Designing a minibinder against a Kazal-like domain-containing protein from Roseibacillus sp.

Target sequence: MAAAAGVNILQQGKCLLEGECNTNADCDAADYCFSEDGCNRQGVCQPRPQFCTREFRPVCGCDGRTYSNACAAARAGVNVASEGECPLVRGP

Starting binder sequence: NNKKKKKVLLNNGYYAPTEEEMEEMARIVREAKSVLIEVDKKGEVKVFVRDKKGKTTLMMMTALDAIRLIRVIIRMLQ

Folding the sequences together gives this model.
């Protein structure tokens, strides 16, 4: 009994944020590969948000698209490259 | 007319969360087995709600919206 409870405690003691990933394909369909370092390829599987505030605070996604806010990018499974609208592509 | 305050446009294209949305979020938190709240330096708040079945729901909101939700959470814990 105690051993089974111990195993359950380990499973229950962890959020679903654990689990390293390099791409969204490494995660369940309801999750995406989140990286706090922006477009860093290594991340942790995180659920896509089910609730987002309606704040208009645009961000540039790592896919080159501008999103209305960070939560909108996260719902699309896209990490944030920078705050604000995507900058123009730089040559030099 | 005085009955048209349901969808007031705030700050030119910014809509505050509705009363219904806040109530649904509070209900989810009330039914939770555990709740984890992360707040970053930019004021973005992530609320991870684990239900009794082990499913995790993520809510992302501004600090202002989170203040109201946190009040509900605190009252439910007392």
């Amino acid at each position: 009994m105690a051993a089974a409870a111990g195993v359950n405690i380990l499973q229950q003691g962890k959020c679903l944020l654990e689990g390293e990933c390099n791409t969204n394909a490494d995660c369940d369909a309801a999750d995406y590969c989140f990286s706090e370092d922006g477009c860093n390829r290594q991340g942790v599987c995180q659920p896509r948000p089910q609730f987002c505030t309606r704040e208009f605070r645009p961000v540039c996604g790592c896919d080159g698209r501008t999103y209305s806010n960070a939560c909108a990018a996260a719902r699309a499974g896209v990490n944030v490259a920078s705050e604000g609208e995507c900058p123009l592509v730089r040559g030099p | 007319n005085n009955k048209k305050k349901k969808k007031v446009l705030l700050n030119n294209g910014y809509y505050a969360p509705t009363e219904e949305e806040m109530e649904e979020m509070a209900r989810i938190v009330r039914e939770a087995k555990s709740v984890l709240i992360e707040v970053d330096k930019k004021g973005e708040v992530k609320v991870f709600v684990r239900d009794k079945k082990g499913k995790t729901t993520l809510m992302m909101m501004t600090a202002l919206d989170a203040i109201r939700l946190i009040r509900v959470i605190i009252r439910m814990l007392q």

Every structure and every effect described here was predicted by computer rather than measured.

1. The substitutions Y15->P and P17->I, both in a binder loop, gave a higher predicted affinity than the starting design. The start could not be placed on the target with confidence, but now I17 lay against target T53 and P15 grazed target R54. A branched hydrocarbon suits the methyl group of threonine, and moving the proline may have reshaped the loop, although the two effects could not be separated. This design became the reference.

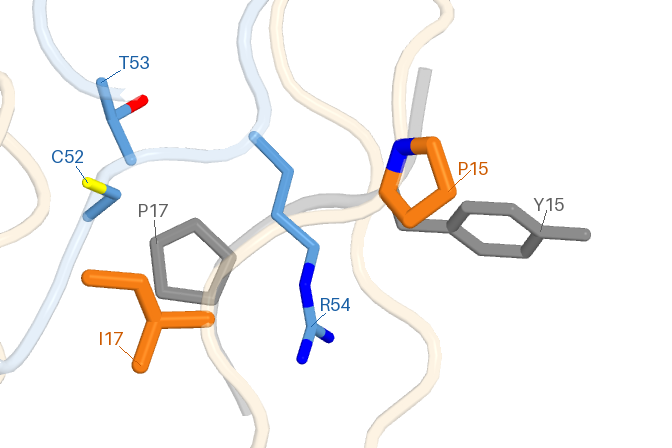
Y15->P and P17->I near target C52, T53 and R54, with old side chains in gray, new ones in orange and target residues in blue. In every panel, a dashed line is a polar contact in that particular model; the text counts only contacts that most of the models share.

2. With A16->G, S34->I and T62->L, the design ranked worse and no longer had a reliable binding mode. In the reference, loop residue A16 had brushed target R54, T62 in the third strand had brushed target T53 and E55, and S34 had made no lasting contact. Glycine may have loosened the loop, but any of the three could have been responsible. None was kept.

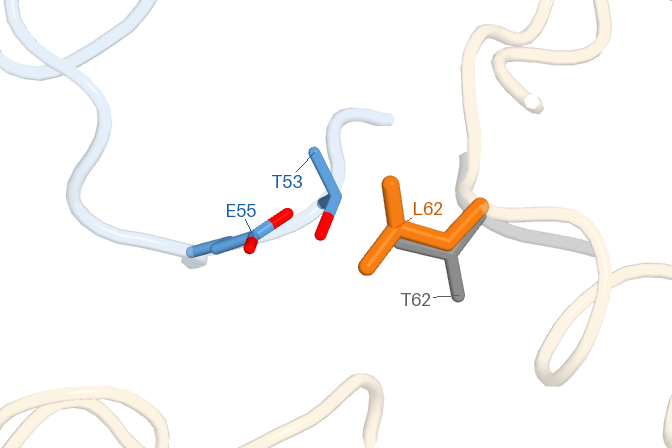
T62->L with target T53 and E55.

3. The combination Y14->T, T18->S and T62->L came out ahead in the prediction. Loop residue Y14 had rested on target E55 and F56, whereas the smaller threonine rested on target R54 and E55. S18 gave up a faint contact with target R54, and L62 made fuller contact with target E55, plausibly along the carbon stem of that glutamate. Leucine at 62 was thus acceptable in this company, though no single substitution could take the credit. All three entered the reference.

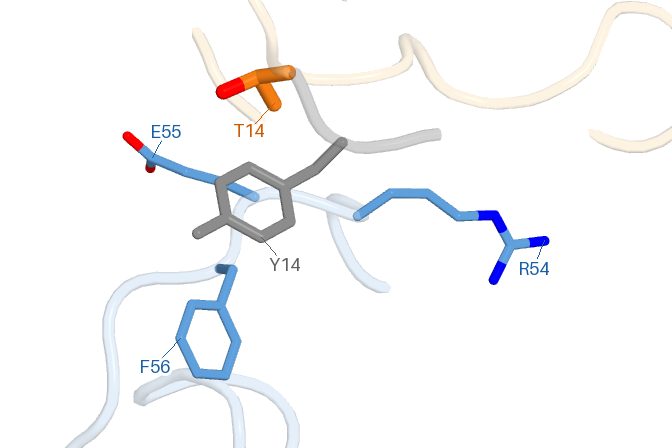
Y14->T with target R54, E55 and F56.

4. Predicted affinity was far lower after I28->V, L58->Y and M59->Y, and the model could not settle on a placement. I28 in the first helix and M59 in the third strand had both pressed against target F51. L58 had covered target Q46, P47 and P49 while forming a backbone hydrogen bond with target Q50. Two rigid rings may have crowded this close fit, and valine offered less surface to the phenylalanine. The reference stayed as it was.

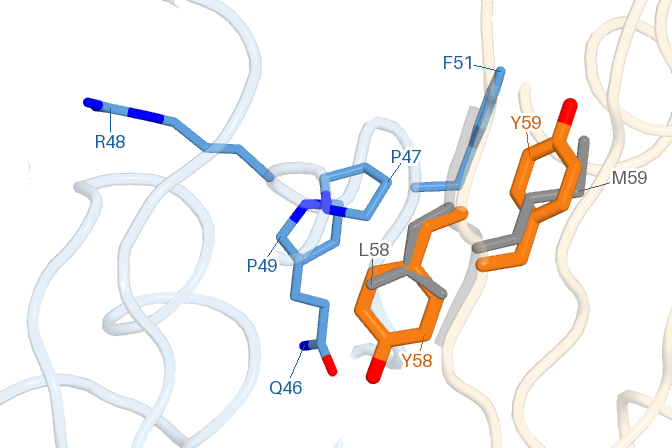
L58->Y and M59->Y, laid onto the earlier pose, with target Q46, P47, R48, P49 and F51.

5. The design carrying A16->L and M25->F ranked much worse, with no dependable docked structure. A16 had only skimmed target R54, while M25 in the first helix had been another partner of target F51. Both replacements added bulk, and phenylalanine cannot bend around a neighbor as methionine can, so crowding at either site was a possible cause. Both were dropped.

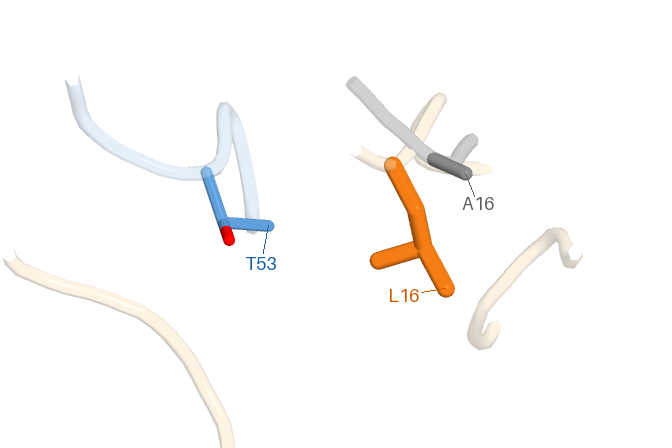
A16->L with target T53.

6. A63->P, at the end of the third strand, ranked better on its own. Alanine had made no regular contact, but proline sat against target R57, and the binder shifted. Binder A16 gained a backbone-to-backbone hydrogen bond with target R54, and binder E21 came to lie on target F51. The shift also brought binder D40 near the like charge of target E36 and broke three contacts: binder T14 with target E55, binder T56 with target P47, and the salt bridge from binder K42 to target E83. Proline restricts the backbone and may have favored this new seating. The design became the reference.

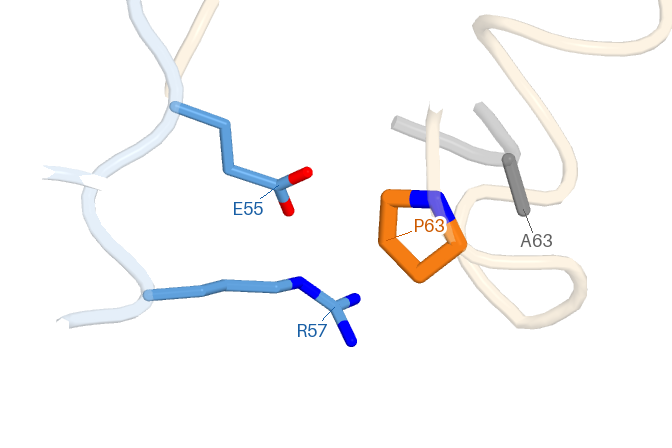
A63->P with target E55 and R57, the old binder laid onto the new pose.

7. E21->F together with M59->Y fell far behind in the prediction and left the binding mode uncertain. E21 in the first helix had done two jobs, lying against target F51 and forming a salt bridge with target R54, which phenylalanine cannot do. M59 had also touched target F51, and its backbone had paired with target Q50 and F51. Tyrosine at 59 had now appeared in two much poorer designs, though never alone. The reference was retained.

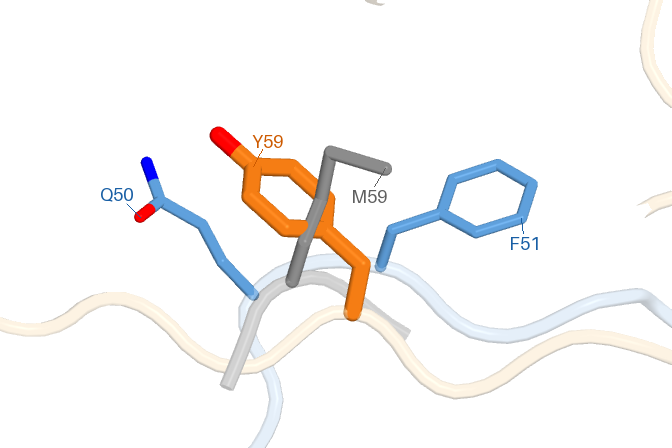
M59->Y with target Q50 and F51.

8. The single substitution L36->K made predicted affinity much lower. Neither residue at this first-strand position had a lasting contact with the target, so the effect was presumably indirect, perhaps because a charge disturbed the binder's own hydrophobic packing. Binder A16 lost its hydrogen bonds to target R54, and binder E21 left target F51. The older contacts of binder K42 with target E83 and binder T56 with target P47 returned, suggesting a slide back toward the earlier seating. Leucine was kept.

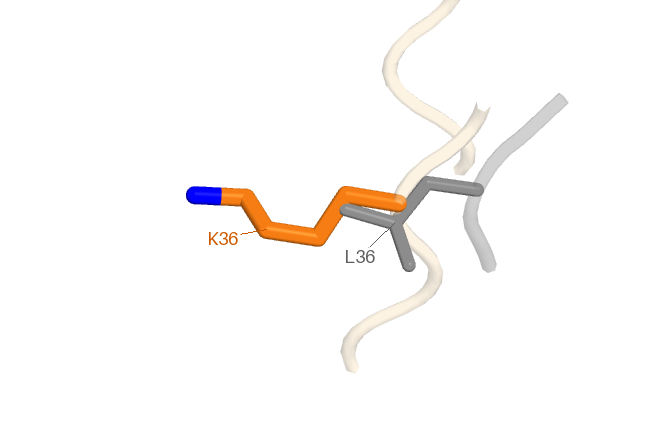
L36->K, with no target residue close enough to be drawn.

9. With F48->M and D65->V, the design came out behind the reference in the prediction. Position 48 in the second strand only grazed target P47 with either side chain. Loop residue D65 had formed a salt bridge with target R57, whereas valine lay on target T53, which binder I17 no longer covered. Binder K42 traded a hydrogen bond to the backbone of target E36 for the salt bridge with target E83. Losing the charge partner of target R57 was a plausible cost, although it was not isolated. Neither substitution was adopted.

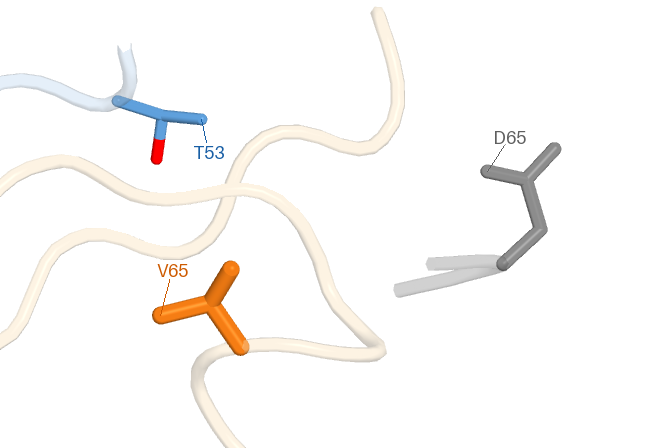
D65->V with target T53, the old binder laid onto the new pose.

10. V29->I left predicted affinity about the same. This position in the first helix had no consistent target contact before or after, and the extra carbon appeared to be tolerated. Binder M60 and L69 both came off target T53, which suggested that those contacts mattered little. The reference kept its valine.

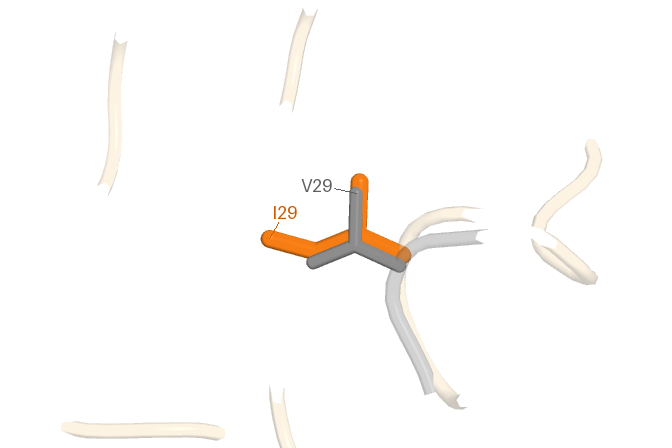
V29->I, with no target residue near enough to be shown.

11. The set T57->L, D65->V and L69->S ranked far worse, and no trustworthy placement remained. T57 in the third strand had lightly touched target P47 and Q50, D65 had paired with target R57, and L69 in the second helix had rested on target T53. The substitutions removed a hydroxyl, a charge and a hydrophobic side chain that may have supported the fold. Their shares of the loss were unknown, and all were discarded.

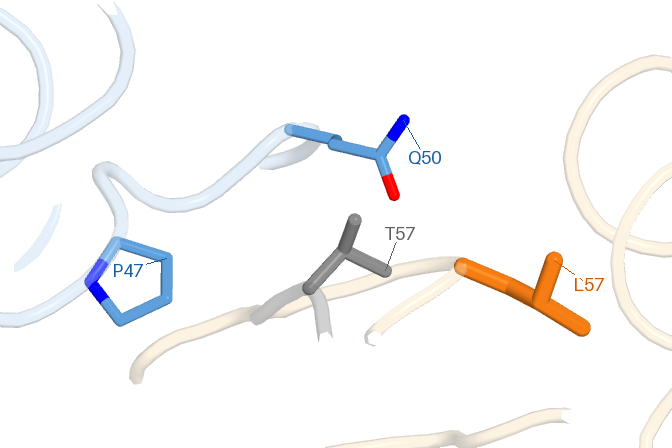
T57->L, laid onto the earlier pose, with target P47 and Q50.

12. After E44->D and F48->V in the second strand, predicted affinity was far lower and the complex could not be modelled with confidence. E44 had merely brushed target A70, and F48 had brushed target P47. Such light contacts did not explain so large an effect. Aspartate is a poor strand former and valine fills less space than phenylalanine, so the binder's own sheet may have suffered. The reference did not change.

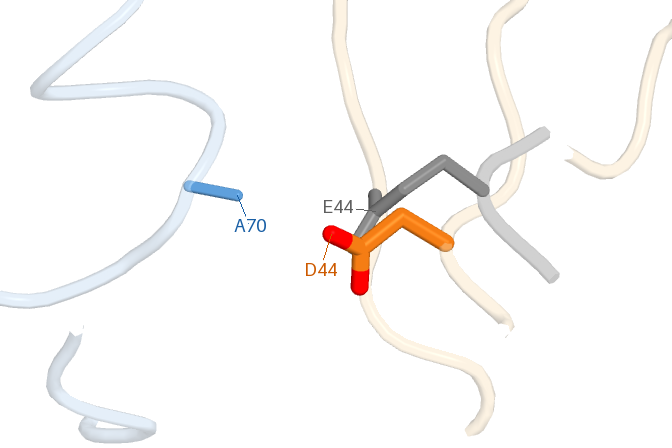
E44->D, laid onto the earlier pose, with target A70.

13. P15->L ranked worse. Proline had only skimmed target R54, while leucine made a fuller contact with target E55, and binder M60 and L69 left target T53. The added contact did not help, perhaps because the value of proline lay in holding the loop's shape next to the hydrogen bonds of binder A16. Proline stayed.

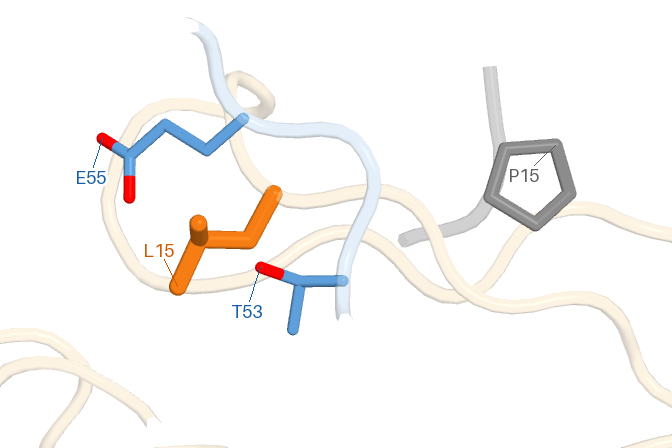
P15->L with target T53 and E55, the old binder laid onto the new pose.

14. Predicted affinity was lower with M61->V in the third strand. Methionine had reached target A70, C71 and A74, a small nonpolar patch on a helix. The shorter valine touched target P49 and C71 but missed both alanines, which suggested that length mattered here. Elsewhere, binder K41 settled against target E36, and binder M60 and L69 again left target T53. Methionine was retained.

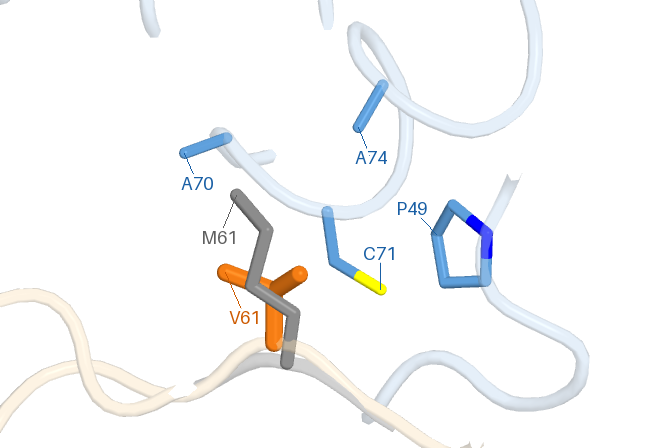
M61->V with target P49, A70, C71 and A74.

15. T14->Y, L62->T and A66->F, the first two restoring starting residues, came out behind in the prediction. Y14 reached target F56 where threonine had lacked a stable contact, and T62 lay on target E55 where leucine had grazed target T53. In the loop, F66 lost the light contacts of alanine with target E55 and R57. The binder shifted, giving up the backbone bond of its A16 to target R54 and the contact of its E21 with target F51, while its E44 approached the like charge of target E55. The altered seating probably outweighed the new contacts, and the reference stood.

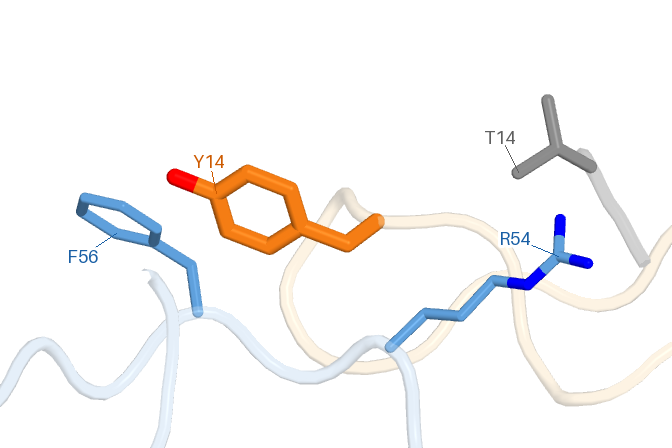
T14->Y with target R54 and F56, the old binder laid onto the new pose.

16. The pair P15->Y and I17->E ranked much worse. Tyrosine grazed target R54 as proline had, but glutamate abandoned the contact of isoleucine with target T53 and only brushed target R54. The binder moved, and both the hydrogen bonds of its A16 and the salt bridge of its E21 to target R54 disappeared. A nearby negative charge apparently could not replace a well-shaped loop with a hydrophobic contact. Neither substitution was carried forward.

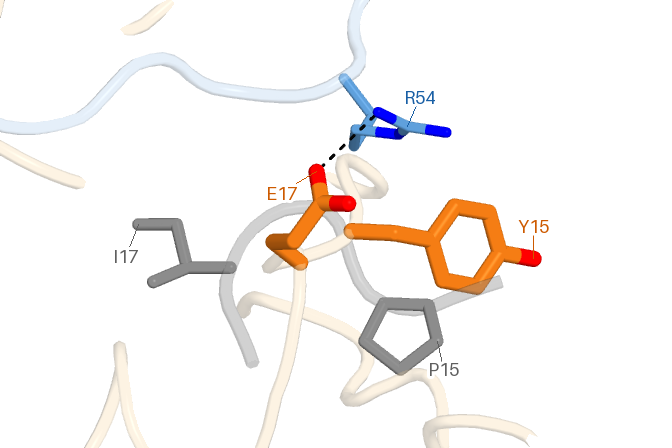
I17->E and P15->Y with target R54, the old binder laid onto the new pose.

17. With K41->G and M76->R, predicted affinity was higher. Loop residue K41 had made only glancing contact with target E36 despite their opposite charges, whereas G41 hydrogen-bonded to it through the backbone. Glycine may have let the turn adopt a suitable shape. Position 76 in the second helix had no steady contact either way, though an indirect contribution could not be excluded. Binder L69 moved from target T53 to target E55, and binder M60 left target C52 and T53. This design became the reference.

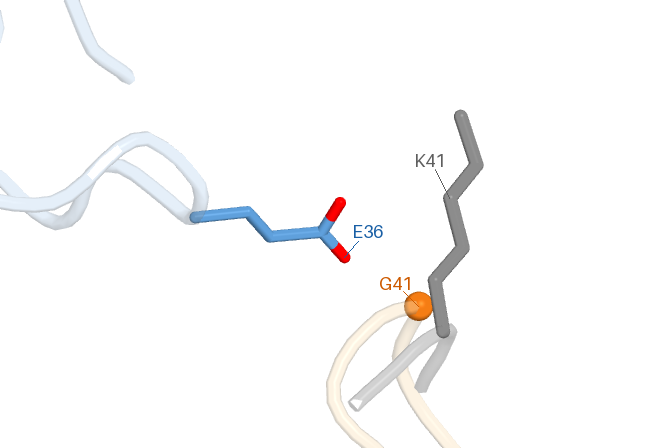
K41->G with target E36.

Design 17 was the best overall and ranked far better than the start, with a confidently predicted interface. It carried Y14->T, Y15->P, P17->I, T18->S, K41->G, T62->L, A63->P and M76->R.

Final binder sequence: NNKKKKKVLLNNGTPAISEEEMEEMARIVREAKSVLIEVDGKGEVKVFVRDKKGKTTLMMMLPLDAIRLIRVIIRRLQ

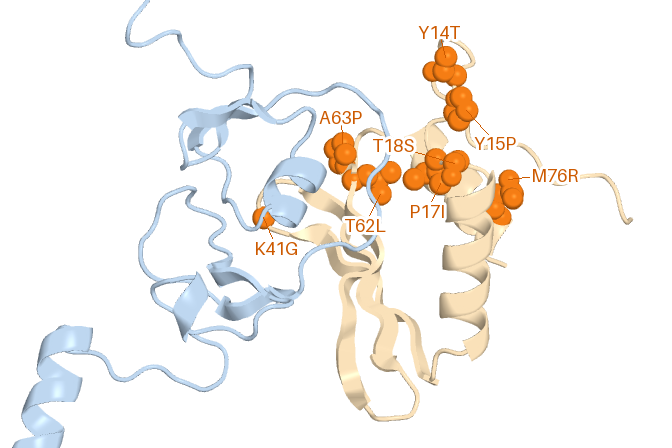
The whole final complex, with the target in pale blue, the binder in pale orange and side chains that differ from the start as orange spheres.

The predictions favored a binder that followed the target from Q46 to R57. Binder L58 and M59 paired with the backbone of target Q50 and F51, and L58 also covered target Q46, P47 and P49. The ring of target F51 was surrounded by flexible or aliphatic side chains from binder E21, E24, M25, I28, M59 and M60. The nonpolar patch at target A70, C71 and A74 was better served by the long methionine at binder position 61 than by valine.

Around this center, the predictions favored proline at binder position 15, a small alanine at 16 whose backbone bonded to target R54, and a hydrophobic isoleucine at 17 against target T53. Acidic side chains at binder positions 21 and 65 paired with target R54 and R57. Proline at binder position 63 lay against target R57, and the best design had glycine at 41 beside target E36.

The predictions disfavored a charge at binder position 36, leucine at 15 and shortening at 61, each tested alone. Evidence from combined substitutions, and therefore less certain, also argued against aromatic rings at binder positions 21, 25, 58 and 59, removing the acid at 65, and replacing F48. Across these designs, a new contact seldom raised predicted affinity when it came at the expense of the loop's shape or the binder's seating.